Biochemist: The target is UPF0102 protein Ssed_4252: MMDNNEPISAEHGQAGENLAMNYLLEQGLTFIERNVRFKFGEIDLVMKNGKEWIFVEVKYRSKSQYGGAINALSSGQIKRLRRAAEHYMQLNNIDAICRFDLIAVDAGQIQWLPNAF

The starting nanobody, numbered sequentially like the target, is: QVQLQESGGGLVQAGGSLRLSCAASGRTSGILAMGWFRQAPGKEREFVAAVGYIVPETYNADSVKGRFTISRDNAKNTVSLQMNSLKPEDTAVYYCAALVVRSSGRGAEGYWGQGTQVTVSS

A model of the two together, with the target as the first chain:
Amino acid sequence: MMDNNEPISAEHGQAGENLAMNYLLEQGLTFIERNVRFKFGEIDLVMKNGKEWIFVEVKYRSKSQYGGAINALSSGQIKRLRRAAEHYMQLNNIDAICRFDLIAVDAGQIQWLPNAF
Amino acid sequence: QVQLQESGGGLVQAGGSLRLSCAASGRTSGILAMGWFRQAPGKEREFVAAVGYIVPETYNADSVKGRFTISRDNAKNTVSLQMNSLKPEDTAVYYCAALVVRSSGRGAEGYWGQGTQVTVSS
């Protein structure tokens, strides 16, 4: 369990992404790429399940409060992720089914919300 | 369903070393990560170090970088924390933690050991 009041840092973000990746691999997904950044948006994890491409947003909190509930991503964050995924698919010549998943890492728990967007 | 047992704590002089071990037992399939937290008297529990089980990257808190090293033993169900160049401010109860996929297959939850005392005298 990784909790308590720790400062937000690049290392905590990477640890949360690593936990999410370990979880999704255990669930049978295939890892493709992480930390894909464009000027207009970013993708935390790119995964596959068979032929389906899965773009994953990882949310975490440095401080456990509010019962661990995940507040919905803002419409702006969702738009940026969708735009980044579209561009990623164009760049890599991907013509396949895709979906958007959310992984919430909160006070030593992981919650996976497939098709969250 | 996962039990964690720490060992290796004790009293040591500043500048000295200790090696902590944590053995996991019970339902150990589905362990995603193991790590160490510590809690000094009057302070909140803080992260020390962790290692992933499928992708075995390690992560250390800034306060212990260069001094502490976490590793998985070949037995797979044991992690160790090598603590070098110990300082009085490292005095704390050290807790082993594991993050494990829930038996339902959805989500994960954490488990804690009972803790082992590390005391660093000046």

Structural biologist: All structures and binding outcomes here are computed predictions, not assay measurements.

Biochemist: What happens with Y53→E, V55→P, E57→Q and V101→L in the nanobody?

Structural biologist: In CDR2, Y53 grazes target N22, V55 contacts target M21 and hydrogen-bonds through its backbone to N22, and E57 forms a salt bridge with target R34. In CDR3, V101 meets target E26. The variant is predicted to bind more weakly, so the start remains the current lead. No reliable pose emerges, though losing the charge and constraining the backbone with proline could both contribute.

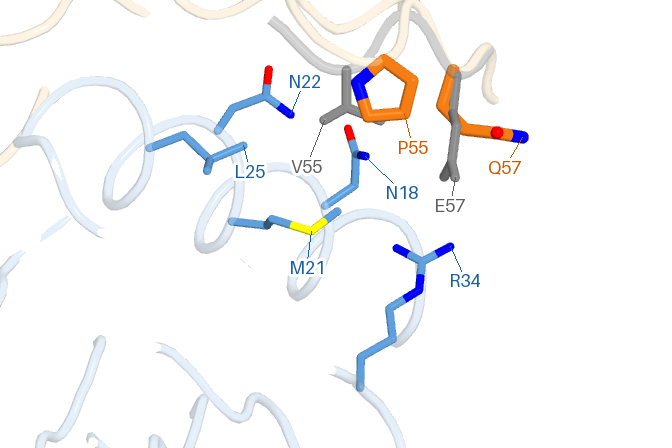
V55→P and E57→Q, overlaid on the starting pose near target M21, N22 and R34, with old side chains gray, new ones orange and target residues blue. Each close-up shows one of several predicted models, with close polar atoms joined by dashes; some don't hold up in repeat predictions, and the text doesn't count them.

Biochemist: And G52→L?

Structural biologist: This CDR2 glycine only brushes target N18 and N22. The modelled interaction gets much stronger, making this the current lead. Leucine rests against target N18, L19 and N22, probably filling space beside that helix. Elsewhere, nanobody Y59 and R102 gain hydrogen bonds, while E57 loses its salt bridge.

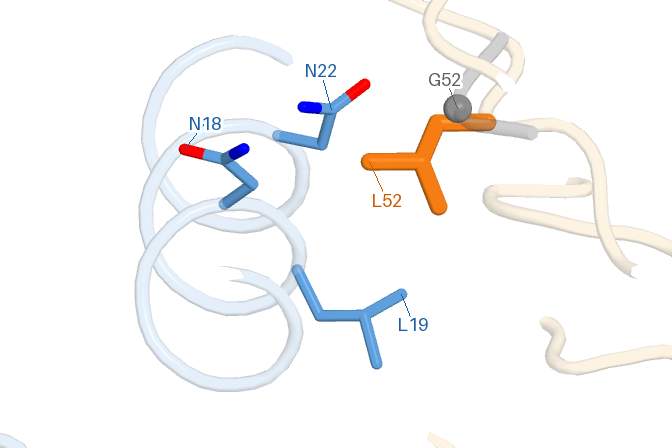
G52→L beside target N18, L19 and N22.

Biochemist: What about R102→F in CDR3?

Structural biologist: The arginine hydrogen-bonds to target Q109 and the backbone of target I110. The replacement is expected to hurt and is dropped. Phenylalanine cannot make those bonds and finds no lasting contact instead.

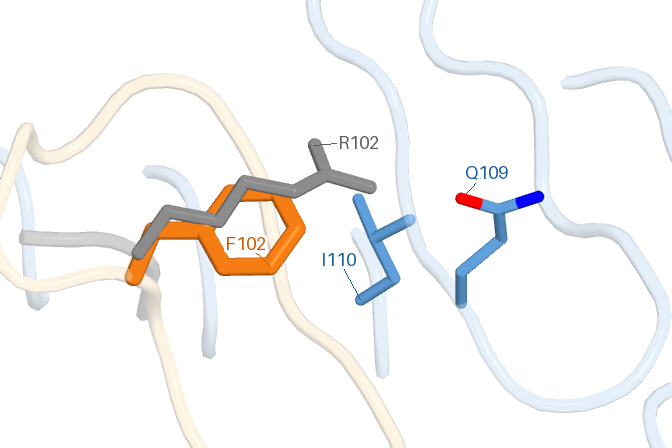
R102→F with target Q109 and I110.

Biochemist: How does G107→I fare?

Structural biologist: This CDR3 glycine's backbone hydrogen-bonds to target Y23. The replacement is predicted to diminish binding, so the current lead stays. Isoleucine trades that bond for contact with target Q109. Nanobody R106 gains backbone bonds, but R102 loses its hydrogen bonds, suggesting a costly loop rearrangement.

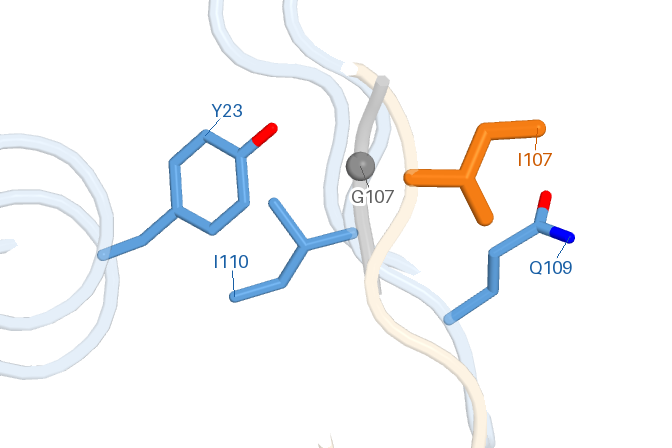
G107→I near target Y23, Q109 and I110.

Biochemist: Suppose G107→I comes with Y53→F, R106→Y and G110→R?

Structural biologist: Beforehand, G107 bonds to target Y23, Y53 grazes target N22, R106 leans on target P114, and G110 pairs backbones with target G108. This variant is predicted to bind more tightly and becomes the current lead. Y106 lies against target W112 and P114, with backbone bonds to target Y23 and W112. R110 adds a salt bridge to target D3 and a bond to target A107's backbone. I107 bonds to Y23, and F53 remains peripheral. The aromatic packing and charge pairing plausibly help, but neither is isolated.

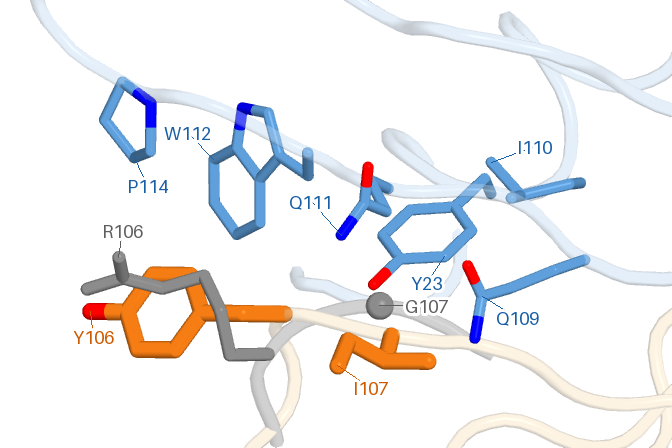
R106→Y and G107→I with target Y23, Q109, W112 and P114.

Biochemist: What does E109→H do?

Structural biologist: Nanobody E109 skims target G108 and Q109. The modelled interaction gets weaker, so glutamate stays. Histidine is equally peripheral, and nanobody R110 stops packing against target G108, which may explain the loss.

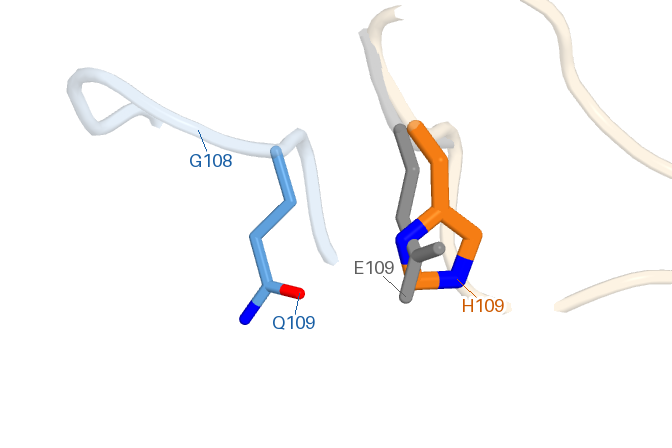
E109→H beside target G108 and Q109.

Biochemist: And F53→M, V101→I, Y106→A and R110→Q together?

Structural biologist: F53 brushes target N22, V101 now touches target Y23, Y106 covers target W112 and P114, and R110 pairs with target D3. The set is expected to hurt badly and is discarded. I101 adds contact with target E26, but A106 keeps only backbone bonds and Q110 loses the salt bridge. Removing the ring and the charge is the likely cost.

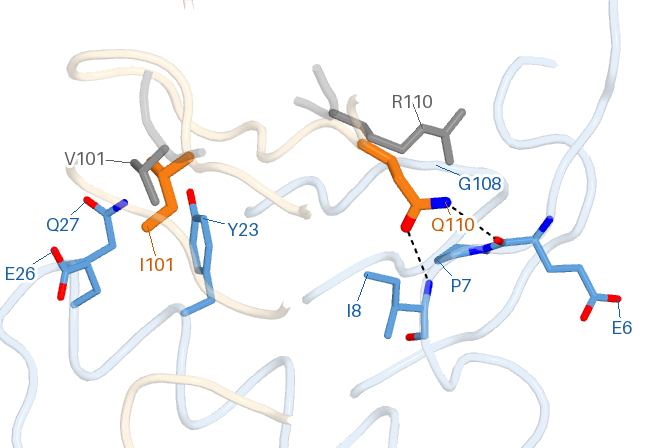
R110→Q and V101→I near target Y23, E26 and G108.

Biochemist: What about R102→S?

Structural biologist: In the current lead, R102 has no persistent target contact. Predicted binding is essentially unchanged, and the replacement is not adopted. Serine makes no lasting contact either, so the arginine now seems dispensable.

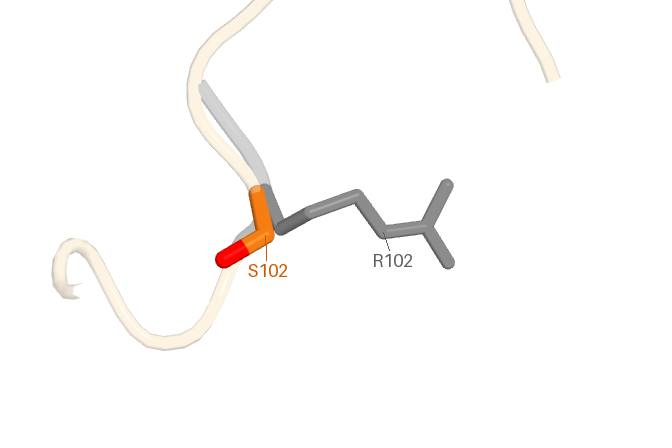
R102→S, with no target residue close enough to draw.

Biochemist: How about L99→T, S104→R, Y106→R and A108→G?

Structural biologist: In CDR3, L99 contacts target L19 and I110, S104 has no stable partner, and Y106 covers target W112 and P114. A108 touches target Y23 and pairs backbones with target I110. The variant is predicted to bind far more weakly and is rejected. T99 and nanobody G108 lose their packing, R104 merely grazes target Q27, and positions 106 and 107 lose their bonds to Y23. Reduced hydrophobic contact probably contributes.

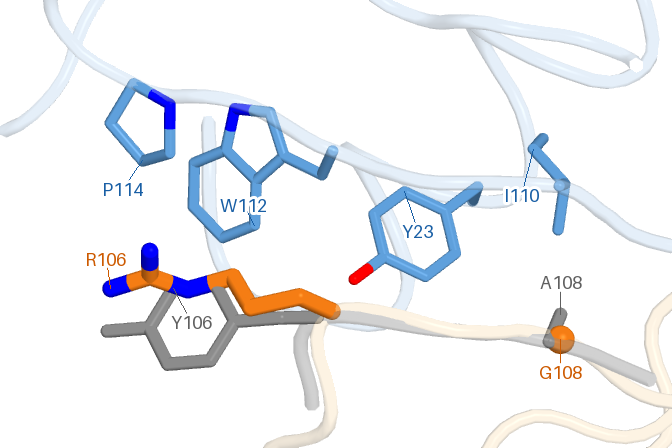
Y106→R and A108→G with target Y23, I110, W112 and P114.

Biochemist: And A108→T alone?

Structural biologist: The alanine sits against target Y23, bonded to target I110's backbone. Threonine is predicted to diminish binding, so alanine stays. It adds packing and a hydrogen bond with I110, but nanobody L99 loses I110, and Y106 and I107 lose their bonds to Y23. The branched side chain seems to displace its neighbours.

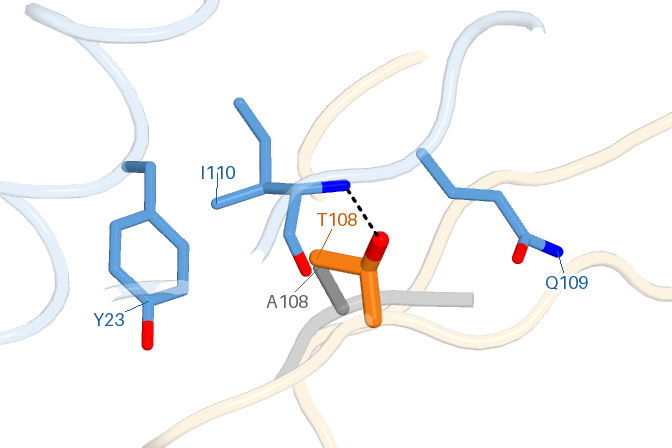
A108→T near target Y23, Q109 and I110.

Biochemist: What if R102→S, S103→P and E109→H are combined?

Structural biologist: Neither R102 nor S103 holds the target, and E109 skims target G108 and Q109. The combination is predicted to boost binding and becomes the current lead. The new residues gain no contacts that explain this. Since the serine alone is neutral and the histidine alone unfavourable, proline may help by shaping the loop, perhaps only in their company.

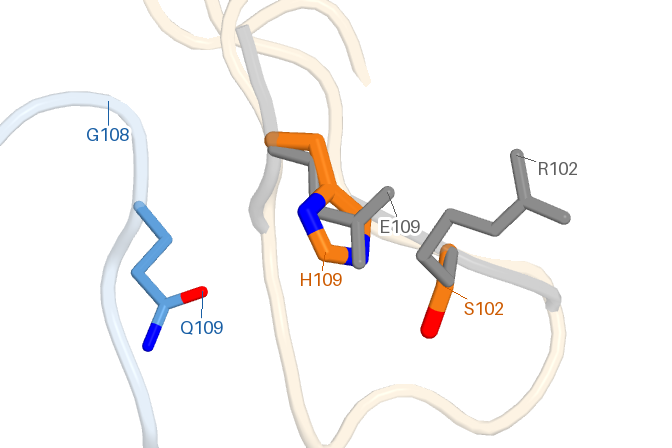
E109→H and R102→S with target G108 and Q109.

Biochemist: What comes of G30→A, L52→A and L99→N?

Structural biologist: G30 in CDR1 brushes target E26, while both leucines touch target L19, with L52 also reaching target N18 and N22, and L99 target I110. The modelled interaction gets much weaker, and the current lead stands. There is no dependable pose, but stripping both leucines from around L19 is a plausible cause.

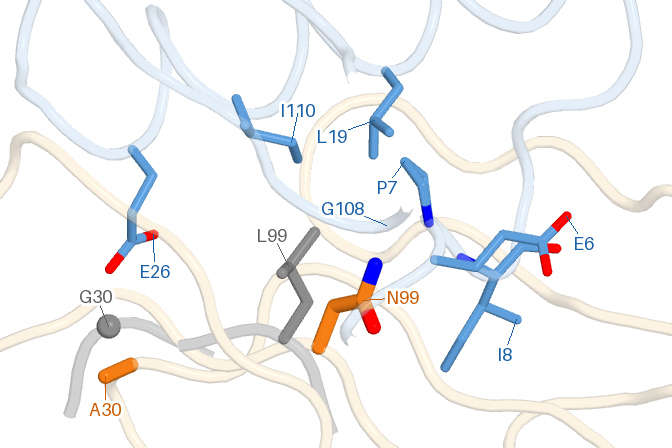
L99→N and G30→A with target L19, E26 and I110.

Biochemist: And G30→K, I54→L and G105→S?

Structural biologist: G30 lies near target E26, I54 in CDR2 rests on target N22, L25 and E26, and G105's backbone bonds to target Y23. These replacements are expected to hurt greatly and are dropped. K30 gains a salt bridge with E26 and L54 keeps the same partners, but S105 loses the Y23 bond. The loop may need glycine's flexibility, though the effects cannot be separated.

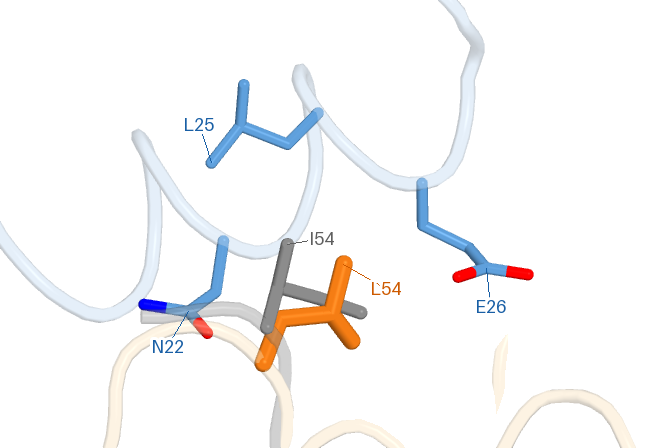
I54→L against target N22, L25 and E26.

Biochemist: What about F53→L, L99→Y and Y106→G?

Structural biologist: F53 grazes target N22, L99 contacts target L19 and I110, and Y106 covers target W112 and P114. The variant is predicted to bind much more weakly and is set aside. Y99 keeps leucine's partners and adds others, including a hydrogen bond to target E11, while G106 makes only backbone bonds. Losing the ring at 106 may outweigh those gains, or tyrosine may fit poorly at 99.

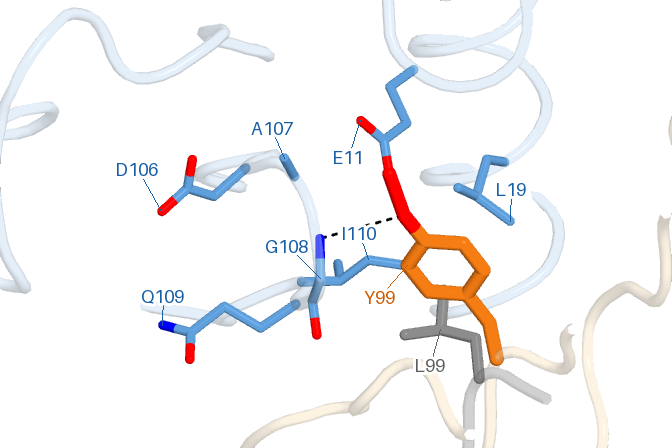
L99→Y near target E11, L19, G108 and I110.

Biochemist: How does A108→W fare?

Structural biologist: Alanine still sits between target Y23 and the backbone of target I110. Tryptophan is predicted to diminish binding sharply and is not kept. The complex has no trustworthy pose, but the large ring probably cannot fit where even threonine disturbs the loop.

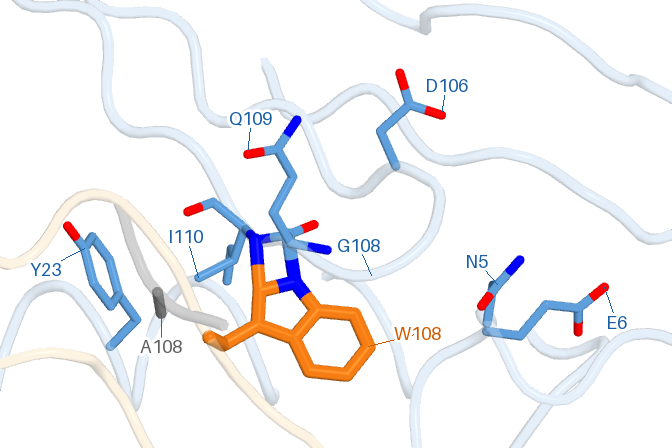
A108→W with target Y23, Q109 and I110.

Biochemist: And G30→F?

Structural biologist: The glycine has only glancing contact with target E26. The replacement is expected to hurt, so glycine stays. Phenylalanine touches E26 just as lightly, leaving the result unexplained by contacts.

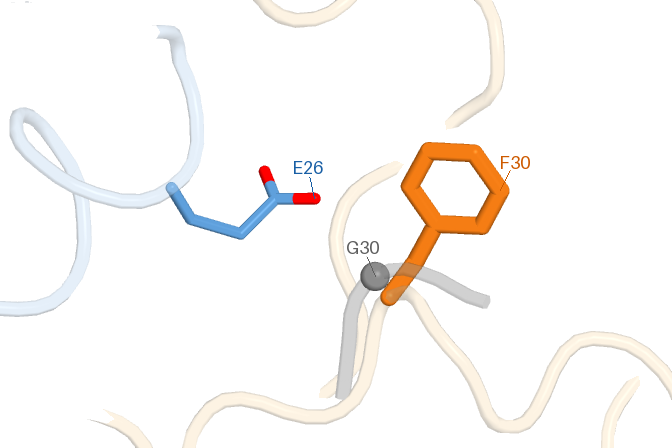
G30→F beside target E26.

Biochemist: What happens with F53→K, Y59→E and Y106→N?

Structural biologist: F53 skims target N22, Y59 in CDR2 touches target A15 and hydrogen-bonds to target N18, and Y106 covers target W112 and P114. The modelled interaction gets far weaker, leaving the current lead in place. No reliable pose emerges, but exchanging aromatic rings for charged or polar groups probably sacrifices packing.

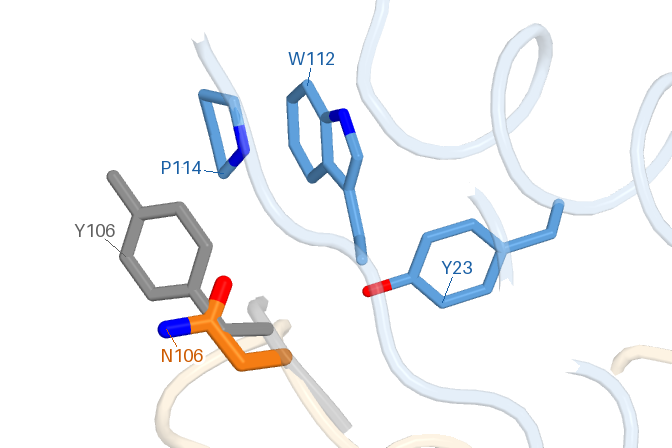
Y106→N near target Y23, W112 and P114.

Biochemist: Which design comes out best overall?

Structural biologist: The one carrying G52→L, Y53→F, R102→S, S103→P, R106→Y, G107→I, E109→H and G110→R, which is predicted to bind far more tightly than the start: QVQLQESGGGLVQAGGSLRLSCAASGRTSGILAMGWFRQAPGKEREFVAAVLFIVPETYNADSVKGRFTISRDNAKNTVSLQMNSLKPEDTAVYYCAALVVSPSGYIAHRYWGQGTQVTVSS

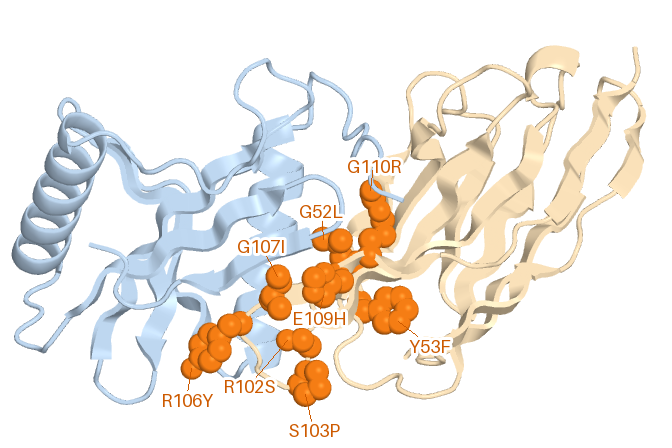
The final complex, with the target pale blue, the nanobody pale orange and side chains that differ from the start as orange spheres.

Biochemist: So what does this target want from a binder?

Structural biologist: The predictions favor hydrophobic side chains against the target helix around L19, N22 and Y23. Nanobody L52 has the clearest support, and L32, I54, Y59, L99 and V101 also line that helix. They favor CDR3 backbone bonds to target G108, I110 and W112, with a small alanine at nanobody position 108. Combined replacements also point to tyrosine at 106 over target W112 and P114, arginine at 110 near target D3, and perhaps glycine at 105.

They disfavor bulk at nanobody positions 30 and 108, and sets of replacements that remove the leucines at 52 and 99 or the ring at 106. An extra hydrogen bond or salt bridge does not ensure tighter predicted binding when existing packing or backbone bonds are lost.